A binder for this site on the RNA polymerase sigma subunit from Bdellovibrionales had to accommodate two kinds of chemistry at once. The surface was largely helical, and its leucines, isoleucines and aromatic rings lay among lysines and arginines, so covering nonpolar groups meant working close to charges that need water or a polar partner.

The target sequence was: MNEVNSLASDKSEMELSKLMSKAQAGDGASYKQALTLMSGLLSKYLRNSLRRFKLPLENSEDLVQEVLLAIHQKRETYNSEQFFLPWMYAIARHKMIDYLRRAKVQRSMVSLEDELENIEALMTLESDHSLDAEKLLALLSPKQREVLQMVKIEGLSIDEVAKKTGYSASDVKVTVHRAIKSLKDQVQGGML

The starting design, a 63-residue minibinder, was: SEEDEEEYVRSLLDVDVFEELSDDDRLEAMAAMKRYVERNGTSSPEGRQVYGMLNLARFLFFF

A model of the two together, with the target as the first chain:
Amino acid sequence: MNEVNSLASDKSEMELSKLMSKAQAGDGASYKQALTLMSGLLSKYLRNSLRRFKLPLENSEDLVQEVLLAIHQKRETYNSEQFFLPWMYAIARHKMIDYLRRAKVQRSMVSLEDELENIEALMTLESDHSLDAEKLLALLSPKQREVLQMVKIEGLSIDEVAKKTGYSASDVKVTVHRAIKSLKDQVQGGML
Amino acid sequence: SEEDEEEYVRSLLDVDVFEELSDDDRLEAMAAMKRYVERNGTSSPEGRQVYGMLNLARFLFFF
Repeated sequence: MNEVNSLASDKSEMELSKLMSKAQAGDGASYKQALTLMSGLLSKYLRNSLRRFKLPLENSEDLVQEVLLAIHQKRETYNSEQFFLPWMYAIARHKMIDYLRRAKVQRSMVSLEDELENIEALMTLESDHSLDAEKLLALLSPKQREVLQMVKIEGLSIDEVAKKTGYSASDVKVTVHRAIKSLKDQVQGGML
Repeated sequence: SEEDEEEYVRSLLDVDVFEELSDDDRLEAMAAMKRYVERNGTSSPEGRQVYGMLNLARFLFFF
């Protein structure tokens, strides 16, 4: 149970799903706290996306606000029996694609649309045979999963992870390396 | 050609090859892996390895 629930027991996922359930029941303070936590996660995700697509990082704050507005508008559609982070990142993905479309308006319609379709398919985390970060992280030991989640999902630096966990910075670095190596080995061994 | 692309995708199962690609080349490699899986499925060991590599690459790239 606890091993299977380590993705569901991620501190951010558990805290956000709890806060959003309370917010849906009318608790405005919980909602304000949820927005703060979401802003940090979204900033990491959207800055990474902007960097990957060679777009200006200074636009990240405006894009975060666009996503938070969309989350606000859709907040009553969140099913509290489902994981919150996949729902949040689905909204962020949609807004990132809209942003890419606006930023690439000078390209031909055919070339732009084909490129965007491929990007959207690769970004999808929860639809038909698409990436499932939860399934990947579930292949790791509890320590490796905790550390990799903090680095890749929460966007914490090695030093921030060390401070938060009590591990040394050296231990955090080794753990990240071993986690990625373990995933690569399991892919090559056919574990998926 | 499709055959050339499938040979390229099989070479990407060597993780060192994939890790040395630029971000633009990684996007193209992931798109090629996706097409490989769509054509070949995941019933064979090779198809499962390409699918696993695709999922890992997406995670590392987008997060």

All structures and binding outcomes described here were computational predictions, and none was measured. Each candidate introduced substitutions into the incumbent, the best binder design up to that point, and was compared with it.

The first candidate was R26Q+A31M+S43G+N55Q. In the binder, Arg26 sat near the like charge of target Arg52, Ala31 and Asn55 only grazed target Leu122 and Leu136 respectively, and Ser43 had no steady partner. Predicted affinity increased, and this candidate became the incumbent. Gln26 hydrogen-bonded to target Arg52, Met31 lay against Asn118 and Leu122, and Gln55 reached Leu192, while Gly43 remained unengaged. Relief of repulsion and added packing were both plausible causes, although no substitution could be credited individually.

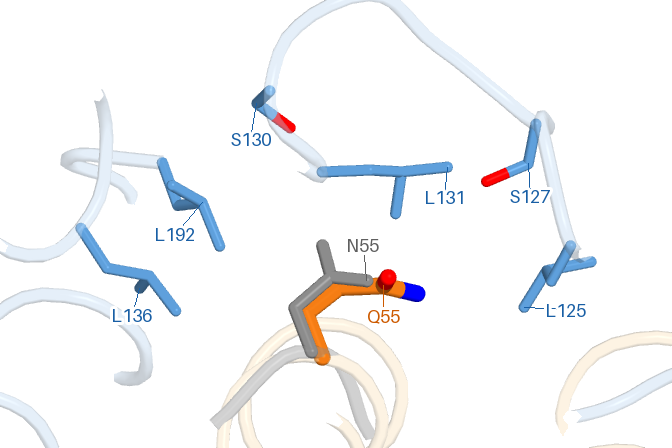
N55Q is shown near target Leu131, Leu136 and Leu192, with the old side chain in gray, the new one in orange and target residues in blue. In every panel, a dashed line is a polar contact in that particular model; the description keeps to bonds found in a majority of the models.

P45K replaced a proline in the binder's fourth helix that made no consistent contact with the target. Predicted affinity was essentially unchanged, and the incumbent stayed. Lys45 only brushed target Gly189, which suggested a position too peripheral to contribute much directly.

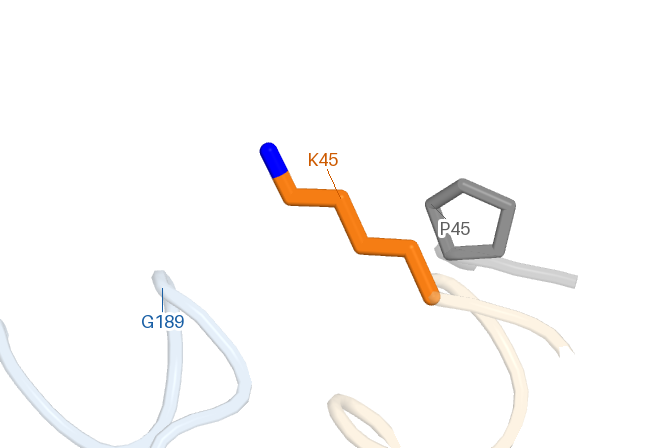
P45K is shown beside target Gly189.

R48N+L56I+L60A+F61L altered the same helix more extensively. Binder Arg48 skimmed target Val187, Leu56 rested on Leu183 and Lys184, Leu60 on Ile180, and Phe61 on Arg52 and Phe53; the backbone at positions 60 and 61 also formed hydrogen bonds to the target. The result was a large predicted loss, and no reliable bound structure emerged. Trimming or reshaping several packed side chains together probably left this helix poorly fitted.

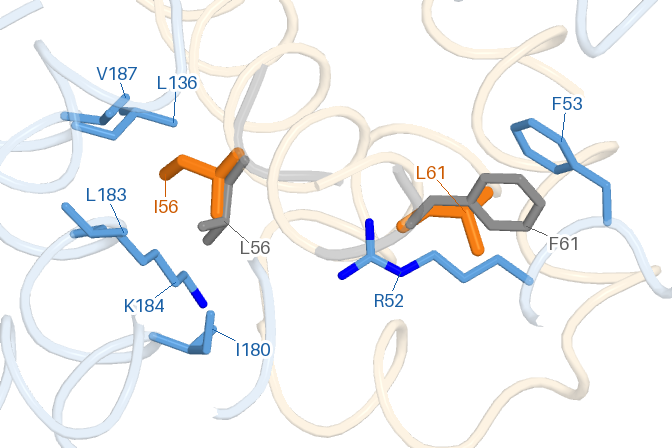
L56I and F61L are shown with target Arg52, Phe53, Leu183 and Lys184.

In E19Y+L27E+L54A+L56V, the replaced Glu19 lay at the margin of target Ile180, and Leu54 at the margin of Leu122 and Leu125. Binder Leu27 covered target Leu122, and Leu56 covered Leu183 and Lys184. This candidate was expected to be a much weaker binder and could not be placed with confidence. A carboxylate facing a leucine and the shortening of other leucines were all possible liabilities.

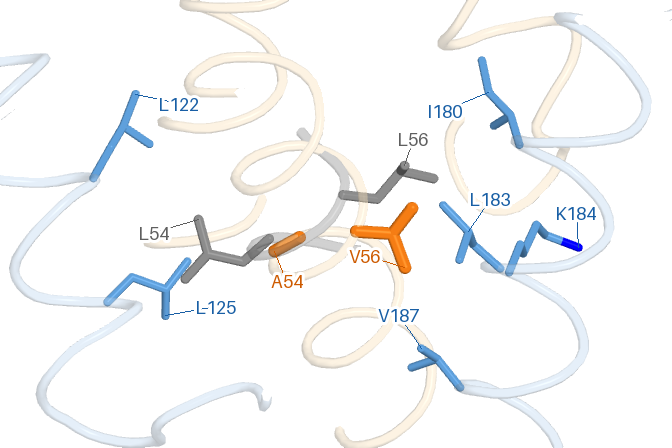
L56V and L54A are shown among target Leu122, Leu125, Leu183 and Lys184.

E19M changed only that glutamate, in the binder's second helix, with its faint contact to target Ile180. Predicted affinity increased greatly, making this the new incumbent. Met19 packed against Ile180, and elsewhere binder Asp23 gained a salt bridge to target Arg51. An uncharged, flexible chain probably suited the isoleucine better than a carboxylate, which is costly to withdraw from water.

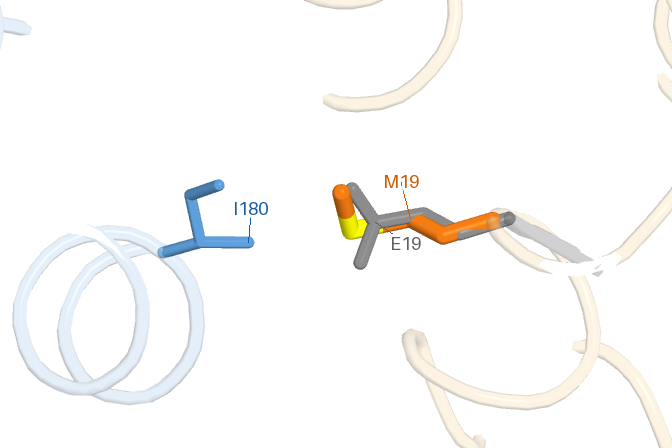
E19M is shown next to target Ile180.

F59D exchanged a fourth-helix ring that nestled among target Ala133, Leu136, Leu148 and Lys152. A large predicted loss followed, with no dependable binding arrangement. Although a lysine was nearby, the pocket was mostly hydrocarbon, and aspartate presumably both left it unfilled and brought a charge into it.

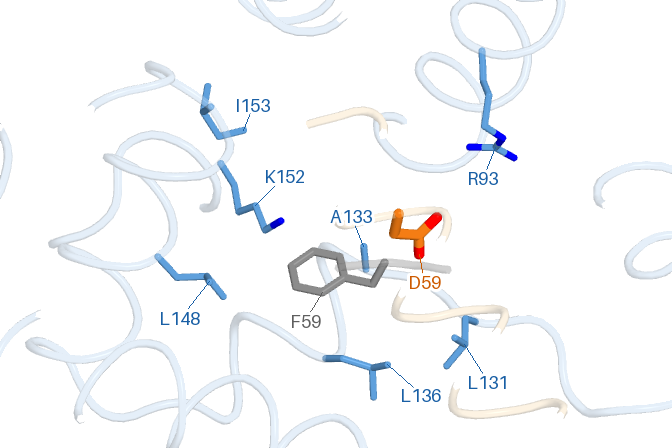
F59D is shown with target Ala133, Leu136, Leu148 and Lys152.

M30Q+R58F involved binder Met30, which lay on target Leu122, and Arg58, which hydrogen-bonded to the Leu122 backbone while resting along Leu125 and Leu131. Predicted affinity decreased sharply. Gln30 still met target Leu122, and Phe58 contacted Leu122, Glu126 and Leu131, but the hydrogen bond was gone, as was the salt bridge from binder Asp23 to target Arg51. Either the missing hydrogen bond donor or the greater polarity at position 30 could have been responsible.

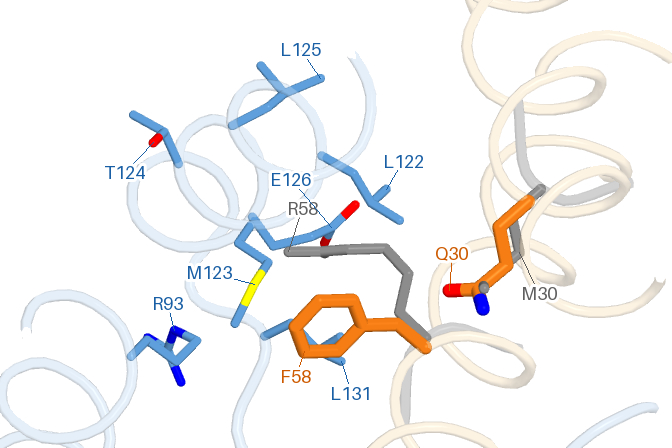
R58F and M30Q are shown around target Leu122, Leu125, Glu126 and Leu131.

M19F+M31V+L56H+F59W spanned three binder helices. Met19 had engaged target Ile180, Met31 had engaged Asn118 and Leu122, Leu56 had lain on Leu183 and Lys184, and Phe59 had occupied the pocket around Leu136. The candidate was expected to be a far weaker binder, and its placement was uncertain. Crowding by larger rings and a polar histidine on a nonpolar patch were reasonable suspects, but their effects could not be separated.

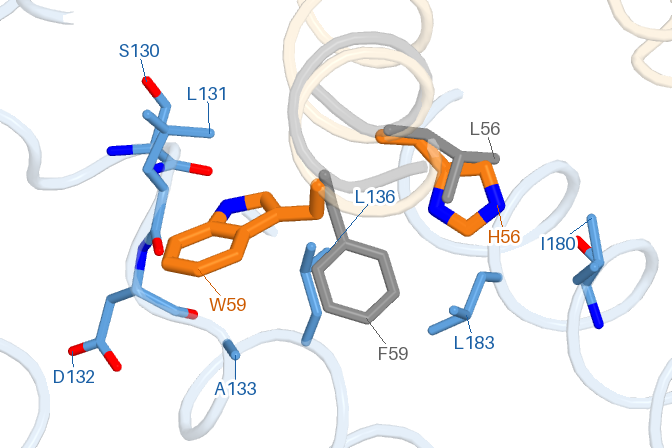
F59W and L56H are overlaid on the incumbent's pose, near target Ala133, Leu136 and Leu183.

F59L put an aliphatic side chain in place of the ring held by target Ala133, Leu136, Leu148 and Lys152. Predicted affinity decreased. Leu59 made only glancing contact with Ala133 and Leu136 and no longer packed against the other two. Leucine was tolerated better than aspartate had been, but hydrophobicity alone seemed insufficient without the reach and flat face of phenylalanine.

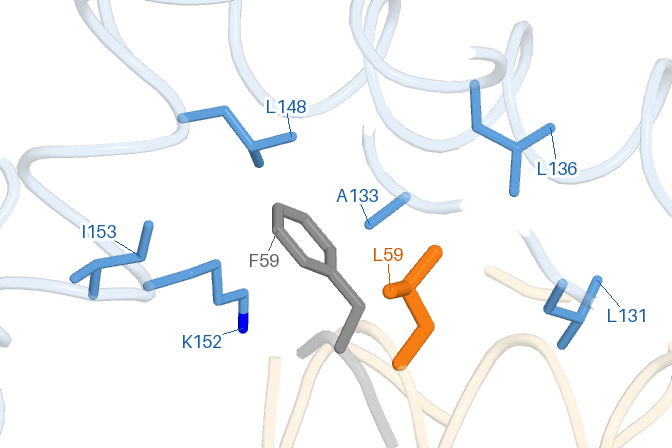
F59L is shown amid target Ala133, Leu136, Leu148 and Lys152.

M19L+P45K replaced the methionine that lay against target Ile180 and the proline that lacked a steady partner. This gave a predicted gain, and the candidate became the incumbent. Leu19 touched Ile180 only lightly, Lys45 had no stable contact, and binder Leu56 added packing with target Val187. These contacts did not readily explain the improvement. The earlier neutrality of P45K pointed toward Leu19, though that comparison had been made in a different background.

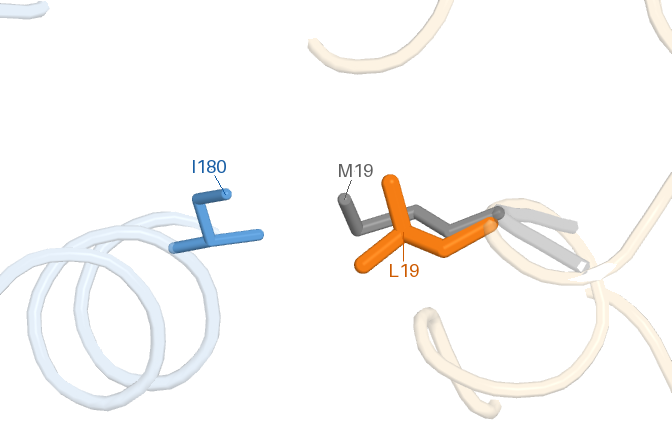
M19L is shown alongside target Ile180.

The next candidate was L13E+M30L+K34H+F62L. Binder Leu13 packed against target Gln188 and bonded to it through the backbone, Met30 covered Leu122, and Lys34 covered Leu125. Binder Phe62 lay on target Leu122 and Met123, with a backbone hydrogen bond to Asn48. The predicted loss was large. Leu30 and His34 kept their predecessors' partners, whereas Glu13 and Leu62 retained only the backbone bonds. Lost side-chain packing at these two positions was a likely contributor.

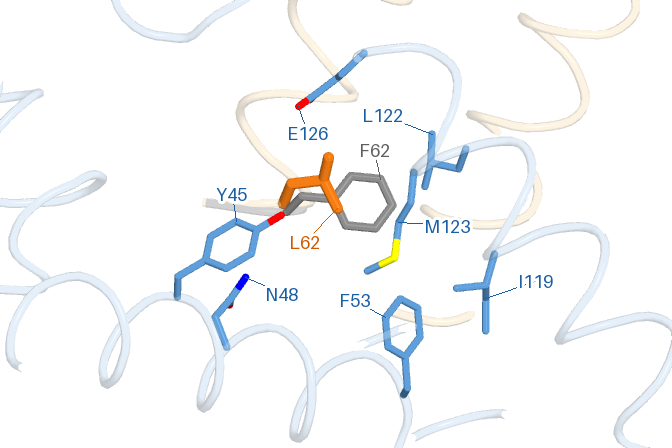
F62L is shown with target Asn48, Leu122 and Met123.

K34M+F62E revisited two of those residues, the lysine on target Leu125 and the phenylalanine on Leu122 and Met123. Predicted affinity decreased steeply. Met34 still lay on Leu125, but Glu62 left the nonpolar patch, forming a salt bridge with target Lys152 and a backbone hydrogen bond to Arg52 instead of Asn48. The new ion pair apparently could not offset the lost ring, although K34M may have shared the cost.

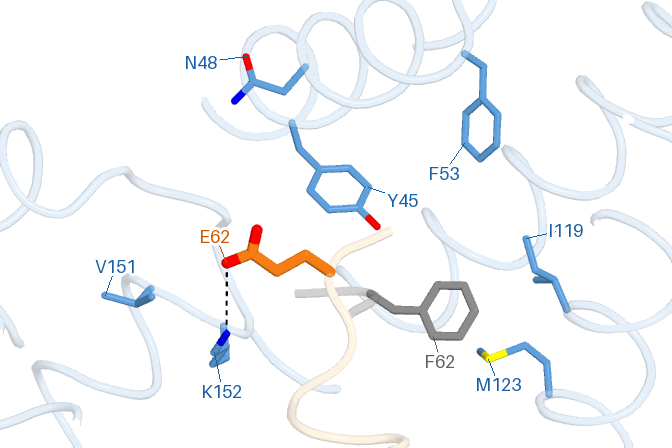
F62E is shown near target Asn48, Met123 and Lys152.

D16W+F59Y replaced binder Asp16, which formed a salt bridge with target Lys181, and Phe59, then in contact with Ala133, Leu136 and Lys152. A much weaker binder was predicted, and its position on the target shifted. Trp16 lay against target His177 and Ile180, while Tyr59 kept Ala133 and Leu136 but exchanged Lys152 for Leu183. The lost salt bridge or an added hydroxyl in a snug pocket might have outweighed the new packing.

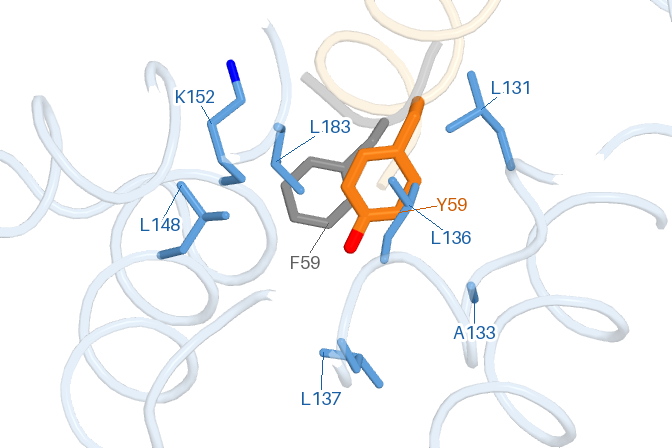
F59Y is shown among target Ala133, Leu136, Lys152 and Leu183.

K34D reversed the charge of the third-helix lysine that rested on target Leu125. Predicted affinity fell greatly, and no trustworthy complex was obtained. Lysine can lay its methylene groups on a leucine while keeping its charge in water, whereas aspartate is probably too short to do so. Methionine and histidine had also reached Leu125, but only in combinations that lost predicted affinity, so a role for the positive charge remained open.

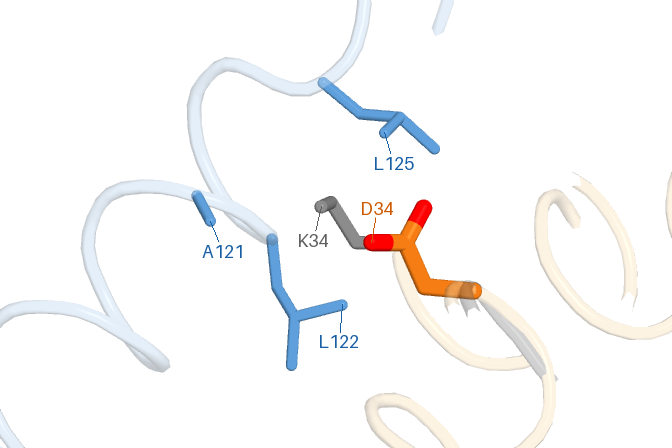
K34D is superimposed on the incumbent's pose, beside target Ala121, Leu122 and Leu125.

Y51W+L54Y+L56A+L60G lay wholly within the binder's fourth helix. Tyr51 had no steady partner, Leu54 contacted target Leu125, Leu56 contacted Leu183, Lys184 and Val187, and Leu60 contacted Ile180 while its backbone bonded to Arg52 and Lys152. The outcome was a large predicted loss, without a well-defined binding mode. Alanine and glycine probably removed too much packing surface, and glycine may also have loosened the helix.

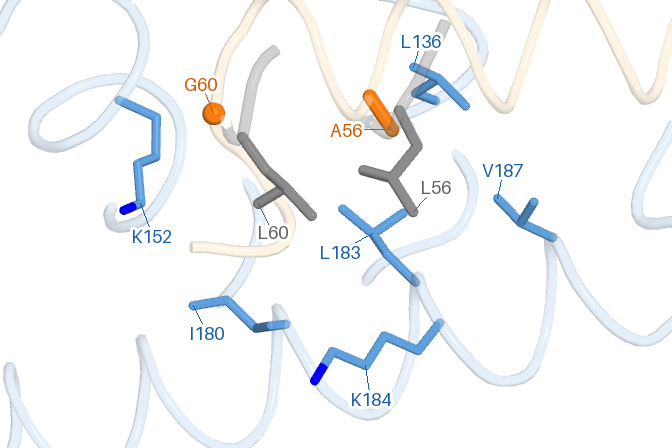
L56A and L60G are shown with target Ile180, Leu183, Lys184 and Val187.

D16Y+L19H+F62A+F63R replaced the aspartate paired with target Lys181, the leucine bordering Ile180 and the binder's two terminal phenylalanines. Phe62 covered target Leu122 and Met123, while Phe63 lay among Tyr45, Tyr89, Leu131, Ala133 and Ile153; their backbones bonded to Asn48 and Lys44 respectively. This candidate was expected to be a far weaker binder, and its bound structure remained uncertain. Removing both rings from nonpolar surroundings was a plausible cause, though the other substitutions could have contributed.

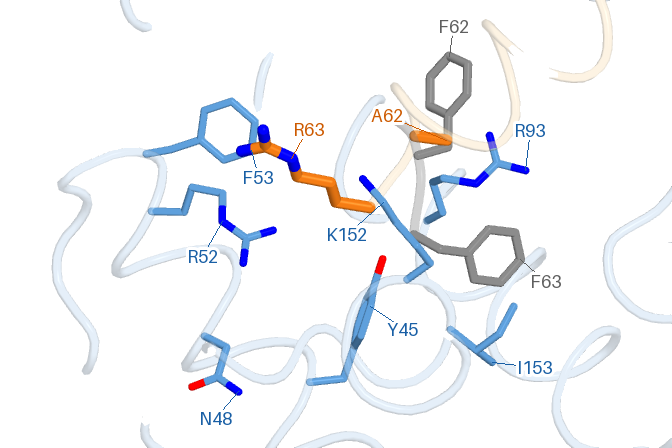
F63R and F62A are shown near target Tyr45, Asn48, Phe53 and Ile153.

The best design overall was therefore the incumbent established by M19L+P45K. It differed from the start by E19L+R26Q+A31M+S43G+P45K+N55Q, had a confidently modelled interface and was expected to be a much stronger binder.

Its sequence was: SEEDEEEYVRSLLDVDVFLELSDDDQLEAMMAMKRYVERNGTGSKEGRQVYGMLQLARFLFFF

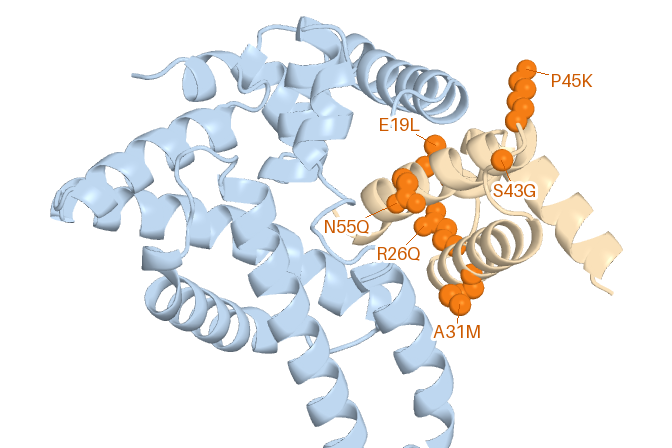
The whole final complex is shown with the target in pale blue, the binder in pale orange and the side chains that differ from the start as orange spheres.

Taken together, the predictions favored an interface carried by the hydrophobic end of the binder's fourth helix and its terminal residue. The clearest requirement was phenylalanine at position 59, in the target pocket formed by Ala133, Leu136 and Lys152. Leucines at 56 and 60 covered the target helix from Ile180 to Val187, and phenylalanines at 61, 62 and 63 covered Phe53, the Leu122 and Met123 patch, and the cluster around Tyr45, respectively. Backbone hydrogen bonds from this segment reached target Lys44, Asn48, Arg52 and Lys152. The preferences at these five positions were less certain because they were changed only in combinations.

Around that core, the predictions favored leucine or methionine at binder position 19, near target Ile180, and the long chain of Lys34 over target Leu125. The best design also kept Met30 and Met31 on target Leu122, Arg58 as a donor to its backbone, neutral Gln26 beside target Arg52, and Asp16 and Asp23 paired with basic target residues. The changes the predictions disfavored were shrinking or enlarging the packed core side chains, placing carboxylates against nonpolar patches, and trading an aromatic contact for a salt bridge.